# A nanobody against a Spirochaetales glutaredoxin family protein

The nanobody covered a surface of helices and loops on a glutaredoxin family protein from a Spirochaetales bacterium, with a hydrophobic middle and positively charged side chains on either flank. Nothing was tested at the bench: all structures and effects on binding are a model's predictions.

Target sequence: MSIYEKIPFMQEAGNSTGHEVTVYALSTCGFCKRAIAYLKEKNVAFRYVYVDTLPQDVRQELKTTLRDTFQRSLLYPYLVVDGNQVVTGFVKEKWDELIGITPSGT

Starting nanobody: EVQLVESGGGLVQPGGSLRLSCAASGRTSSLYMMGWFRQAPGQEREFVALINLLFDQTDYSDSAKGRFTISRDNAKNTVYLQMNSLKPEDTGVYFCAAMEEDEDEFQYWGQGTQVTVSS

Computed backbone of the complex, before any changes:
């Protein structure tokens, strides 16, 4: 069983962007909450989990897997699109581009 | 390996202002996030303000929005909390906290600085 099958992702309904959107977040992080709220506001279908609420063994396996898979420091929110593209931190313009959301202007 | 020292607390009247400082020293190069928390007697420590040191993004609790501003020195070793329009309910010990990359909890905490808002 892969680590991802052990994760109790919250599933958020919305319009499909043609991409699989996953957000790894911290429950104590306002940036993460703002990112999740943004995706809900844009009516994006996505899934997310608060990593800091996971059981210790699941949490450590997930963190190791993400670092090994994507070769990136874990900085939250941690956006994964289509299982192979990563943005760390809520950088709205990068999120818009990768997910396929129309930018709100410069 | 990181030490955080808060300063700038004191006694102030309602409606007044204070500026808190948090000086970070030691092995600070991997710090990613710094913030302010507060604790009133008999209550749990609560979030006040947060700054992401890589992107200069800020976030605030509902009670702090519009009144408090978190910022940092360009040298990246000191974080500030400007507190305006202070109310008696803002009274408490204010703690600076910091988190390194790859961590999922704040690892480093200062000893706190007392803020008292009273007429």
């Amino acid at each position: 069983m892969s680590i991802y099958e052990k994760i109790p992702f919250m599933q958020e309904a919305g319009n499909s962007t043609g991409h699989e959107v996953t957000v790894y977040a911290l429950s104590t992080c306002g940036f993460c909450k703002r990112a999740i709220a943004y995706l809900k506001e844009k009516n994006v279908a996505f899934r997310y989990v608060y990593v800091d609420t996971l059981p210790q063994d699941v949490r450590q396996e997930l963190k190791t897997t993400l670092r090994d898979t994507f070769q990136r420091s874990l900085l939250y929110p941690y956006l994964v699109v289509d299982g192979n593209q990563v943005v760390t931190g809520f950088v709205k313009e990068k999120w818009d581009e990768l997910i396929g959301i129309t930018p709100s202007g410069t | 390996e990181v030490q955080l020292v808060e300063s700038g607390g004191g006694l102030v009247q309602p409606g007044g202002s204070l500026r808190l400082s948090c000086a970070a020293s030691g092995r600070t190069s991997s710090l990613y996030m710094m913030g302010w928390f507060r604790q009133a007697p008999g209550q749990e420590r609560e979030f006040v303000a947060l700054i992401n040191l890589l992107f200069d993004q800020t976030d605030y609790s509902d009670s702090a929005k519009g009144r408090f501003t978190i910022s940092r020195d360009n040298a990246k070793n000191t974080v500030y909390l400007q507190m305006n329009s202070l109310k008696p309910e803002d009274t408490g010990v204010y703690f600076c906290a910091a988190m390194e990359e790859d961590e999922d909890e704040f690892q480093y905490w200062g000893q706190g600085t007392q803020v008292t808002v009273s007429s």

Numbering runs sequentially along each chain and follows no antibody scheme. Edited residues are always the binder's, and their contact partners the target's. Each trial was built on and compared with the current lead, initially the starting nanobody.

## The basic flanks and the target's F31

Trial 1 made D102->Q and D104->Q in CDR3, and predicted affinity fell sharply. D102 had hydrogen-bonded to the target's K63 and L74, and D104 had formed salt bridges with R59 and K63. The neutral variant could not be placed reliably, perhaps because this basic flank needed negative charge.

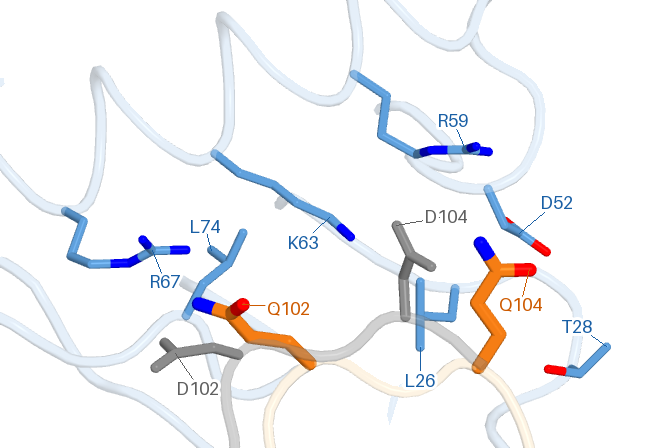
D102->Q and D104->Q near the target's R59, K63 and L74, with old side chains gray, new ones orange and target residues blue. In every panel, a dashed line is a polar contact in that particular model; the text follows the consensus of the predictions, so the two can differ.

Trial 2, L50->Y and T58->I in CDR2, gave a poorer predicted binder. Y50 kept leucine's contact with F31, reached C29 and hydrogen-bonded to the backbone of G30 and F31. I58 retained the backbone hydrogen bond to R34. These contacts did not explain the decline.

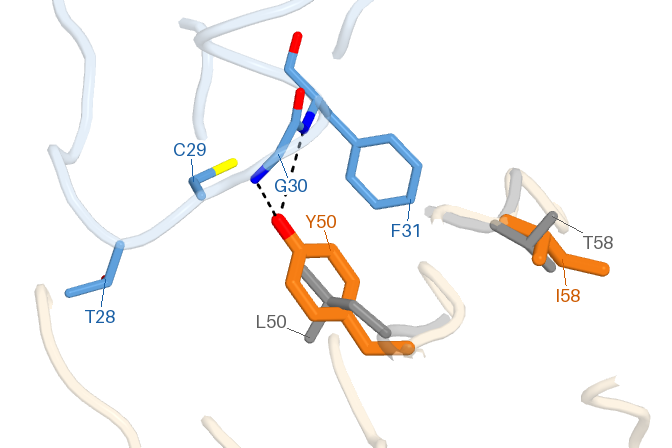
L50->Y and T58->I with the target's C29, G30 and F31.

With D102->W and D104->V in trial 3, the modelled interaction got much weaker. No dependable pose emerged. Neither hydrophobic side chain could supply the aspartates' hydrogen bonds or charge, a likely handicap beside the target's R59 and K63.

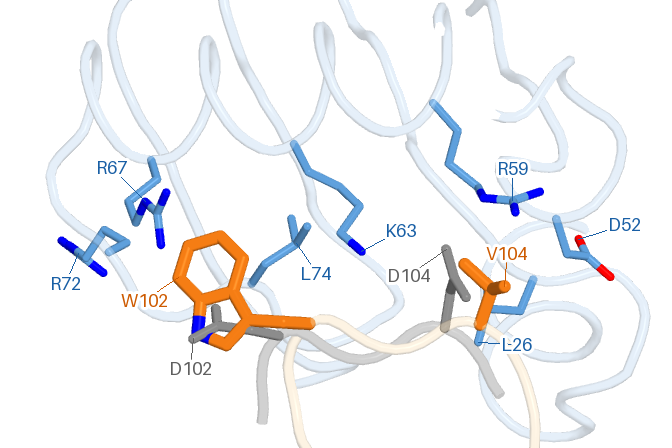
D102->W and D104->V near the target's R59, K63 and L74.

Trial 4 paired L50->F with Q57->K in CDR2 and was far less likely to bind, by the model. Both original residues had rested against F31, and Q57 had hydrogen-bonded to the F90 backbone. The new pose was uncertain, so crowding and added charge were only possible causes.

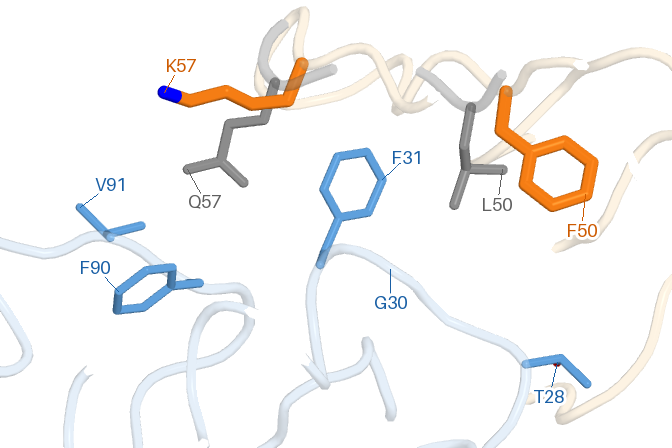
L50->F and Q57->K near the target's F31 and F90.

In trial 5, D59->K in CDR2 and D102->E in CDR3 lowered predicted affinity steeply. D59 had formed a salt bridge with R34, which lysine would tend to repel, and glutamate may have been too long for D102's bond to the L74 backbone. No trustworthy pose was available to check either idea.

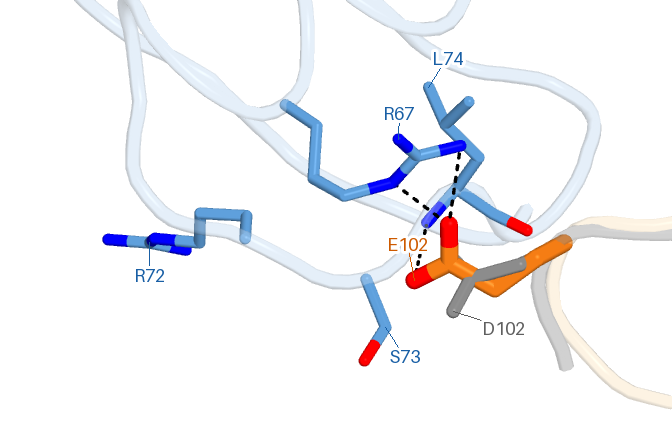
D102->E beside the target's R67, S73 and L74.

## CDR1 and the edge near the target's G89

Trial 6 introduced F55->V in CDR2 and Q107->D in CDR3, and the modelled interaction weakened. F55 had lain against G89 and V91, whereas valine, probably too short, held no lasting contact. Position 107 had no consistent partner before or after.

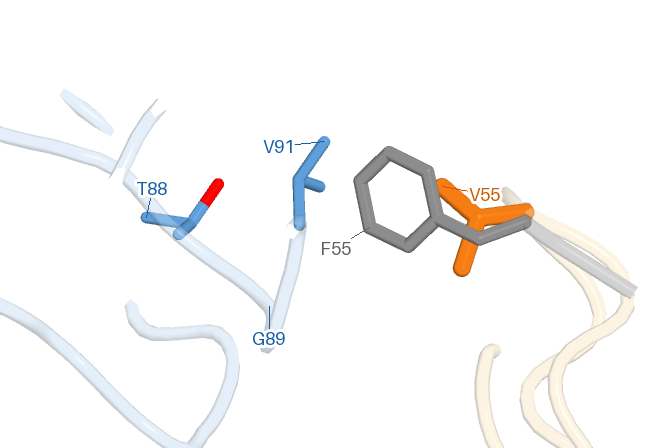
F55->V beside the target's T88, G89 and V91.

Y32->M in CDR1 and F55->H made trial 7 a poorer predicted binder. Y32 had leaned on L75 and hydrogen-bonded to the Y76 backbone. Methionine lacks tyrosine's hydroxyl and histidine is more polar than phenylalanine, but the pose was too uncertain to show what mattered.

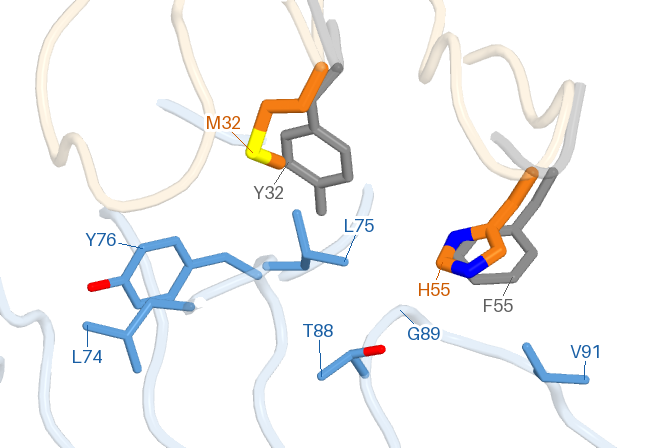
Y32->M and F55->H near the target's L75, Y76 and V91.

Trial 8 combined L31->V in CDR1 with N52->Y in CDR2, and predicted affinity rose greatly. Asparagine had touched only F31, while tyrosine spanned F31 and G89, plausibly covering more of the hydrophobic middle. The binder's position 31 had no stable contact either way, and its L54 lost touch with L75. Both edits entered the current lead.

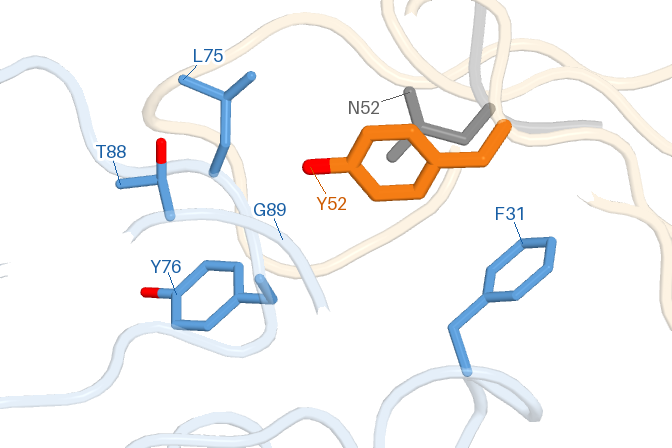
N52->Y among the target's F31, L75 and G89.

Trial 9, M33->I in CDR1 with D102->I, was much less likely to bind, by the model. M33 had nestled against C29 and F31, and D102 in the current lead also formed a salt bridge with R67. The variant had no reliable pose. Isoleucine could offer neither methionine's reach nor aspartate's charge.

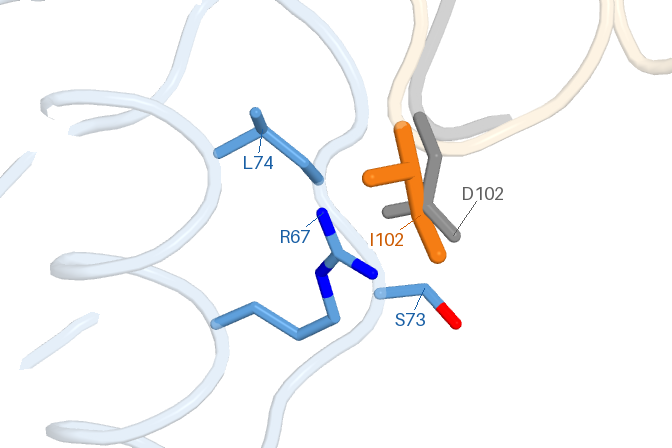
D102->I beside the target's R67, S73 and L74.

For trial 10, Y32->L and D59->S produced a far poorer predicted binder. L32 still met L75 but lost the hydrogen bond to Y76, and S59 stayed against G30 and F31 without the R34 salt bridge. Elsewhere, the binder's E101 let go of S73, and its F55 replaced Y52 against G89, suggesting a wider shift.

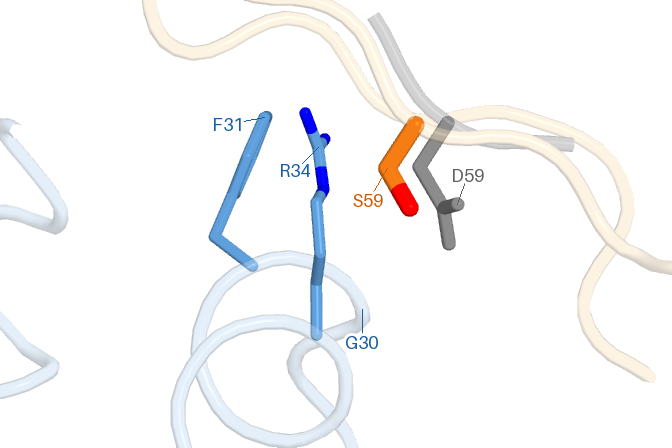
D59->S beside the target's G30, F31 and R34.

## The hydrophobic middle and the target's L74 loop

Trial 11 made S30->N in CDR1 and the reversion Y52->N, and predicted affinity fell. N52 touched F31 but no longer reached G89, while the binder's position 30 had no regular partner in either form.

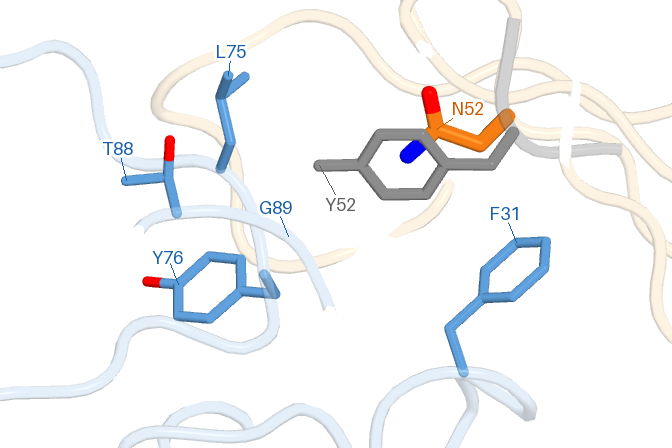
Y52->N among the target's F31, L75 and G89.

In trial 12, Y52->N came with E105->Y in CDR3, and the modelled interaction got weaker. The G89 contact disappeared again, although the binder's L54 regained L75. Neither E105 in the current lead nor Y105 engaged the target steadily. Both reversions pointed to a benefit from Y52, though neither isolated it.

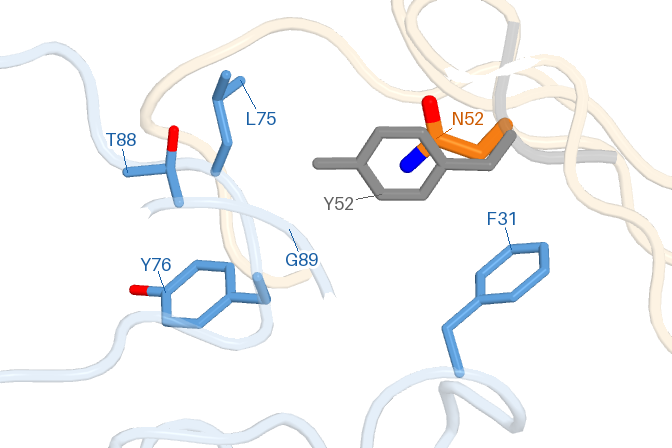
Y52->N with the target's F31, Y76 and G89.

Trial 13 tried F55->H and Q57->Y, giving a much poorer predicted binder. F55 had rested on V91, but histidine only grazed that edge, perhaps being too polar for it. Y57 preserved glutamine's contacts with F31 and the F90 backbone, while the binder's M33 lost F31.

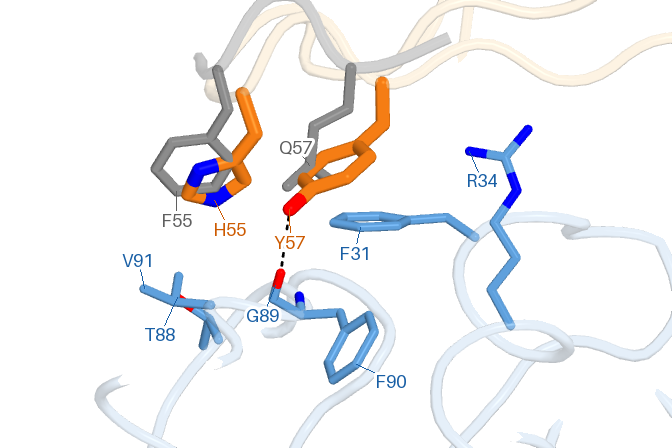
F55->H and Q57->Y near the target's F31, F90 and V91.

Y52->H and E105->P left trial 14 far less likely to bind, by the model. Its pose was unresolved. Histidine may have been too small to span F31 and G89, or proline may have distorted CDR3 from a position with no firm contact of its own.

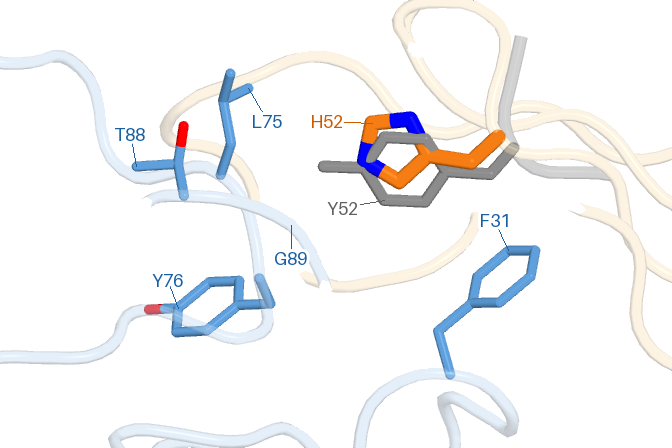
Y52->H near the target's F31, L75 and G89.

With D102->E and E103->H in CDR3, trial 15 showed a large fall in predicted affinity. D102 had bonded to K63, R67 and L74, whereas E103 had only brushed the target. No convincing pose remained. Position 102 kept its charge, so its length may have mattered, as may the charge lost at 103.

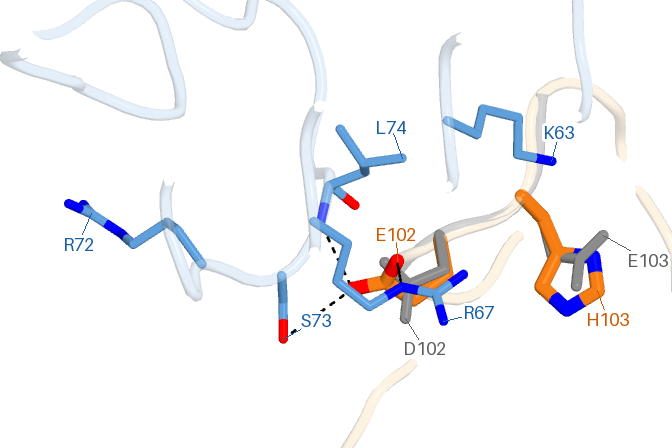
D102->E and E103->H near the target's K63, R67 and L74.

Trial 16 carried Q57->S and, in CDR3, F106->M, and the modelled interaction became much weaker. S57 still touched F31 but lost the hydrogen bond to the F90 backbone, presumably for lack of reach. F106 had merely skimmed T28, and methionine found no steady partner.

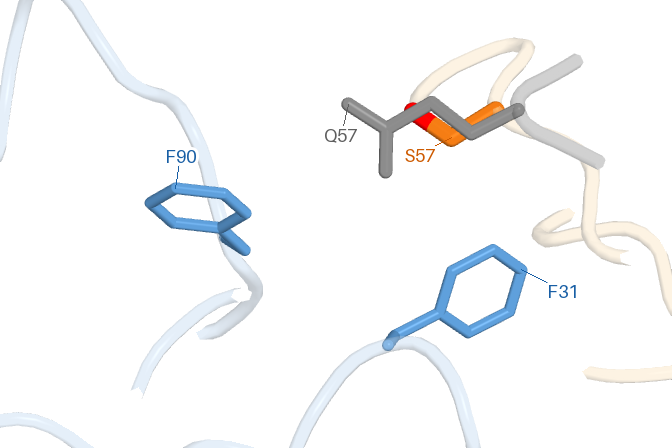
Q57->S beside the target's F31 and F90.

## The rims near the target's R34 and R59

Trial 17, F55->L with D59->S, was a better predicted binder. Leucine met both G89 and V91, where phenylalanine in the current lead reached only V91. S59 kept F31 but gave up G30 and the R34 salt bridge. That bridge was thus dispensable here, hinting that Y32->L contributed to the fall in trial 10. Both edits were carried forward.

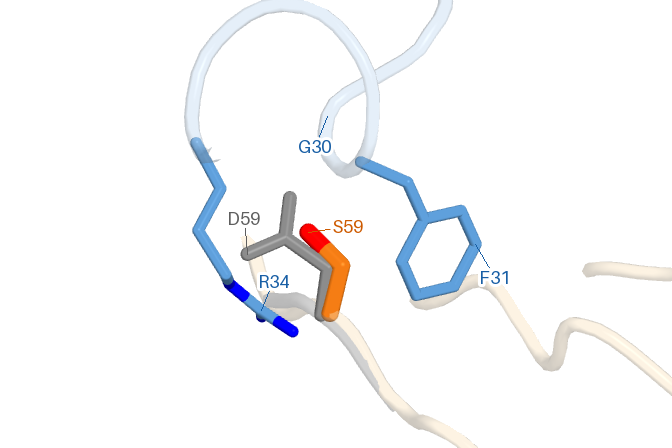
D59->S with the target's G30, F31 and R34.

In trial 18, D104->E and Q107->G in CDR3 raised predicted affinity. E104 kept the salt bridges with R59 and K63, added a hydrogen bond to Y76, and lay against L26, V51 and D52, probably thanks to its extra length. The binder's E105 regained a salt bridge with R59. Position 107 still had no steady contact, though glycine could have altered the loop. Both edits were kept.

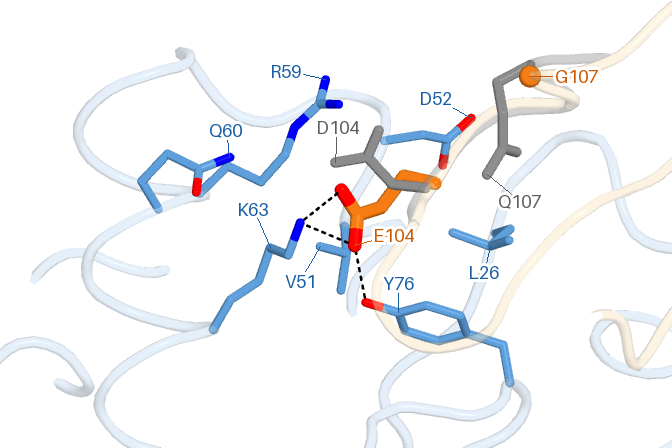
D104->E and Q107->G with the target's L26, R59, K63 and Y76.

## The whole interface

The design from trial 18 was the best overall, a far better predicted binder than the start, with a confidently modelled interface. It carried L31->V, N52->Y, F55->L, D59->S, D104->E and Q107->G.

Final nanobody: EVQLVESGGGLVQPGGSLRLSCAASGRTSSVYMMGWFRQAPGQEREFVALIYLLLDQTSYSDSAKGRFTISRDNAKNTVYLQMNSLKPEDTGVYFCAAMEEDEEEFGYWGQGTQVTVSS

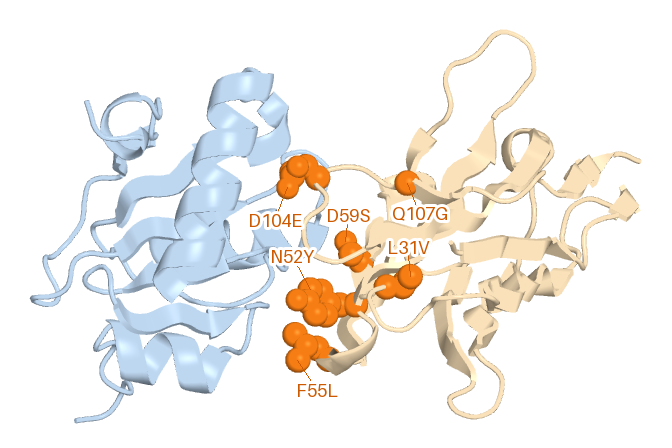
The final complex, with the target pale blue, the binder pale orange and side chains that differ from the start as orange spheres.

Because edits came in pairs, preferences at single positions are inferences. Around the target's F31, the predictions favored hydrophobic cover from the binder's M33, L50 and Y52, with Y52 extending to G89 and L55 meeting G89 and V91. They also favored side chains able to hydrogen-bond to the target's backbone: the binder's Y32 to Y76, Q57 to F90 and D102 to L74. Facing the target's R59 and K63, they favored acidic residues, particularly glutamate at binder position 104, whereas serine at binder position 59 could suffice without a salt bridge to R34.

The predictions argued against replacing the binder's D102, even with glutamate, and against removing the charge at 104. Designs with a smaller residue at 32, 52 or 57, valine or histidine at 55, an aromatic ring at 50, isoleucine at 33 or lysine at 57 or 59 were also poorer predicted binders.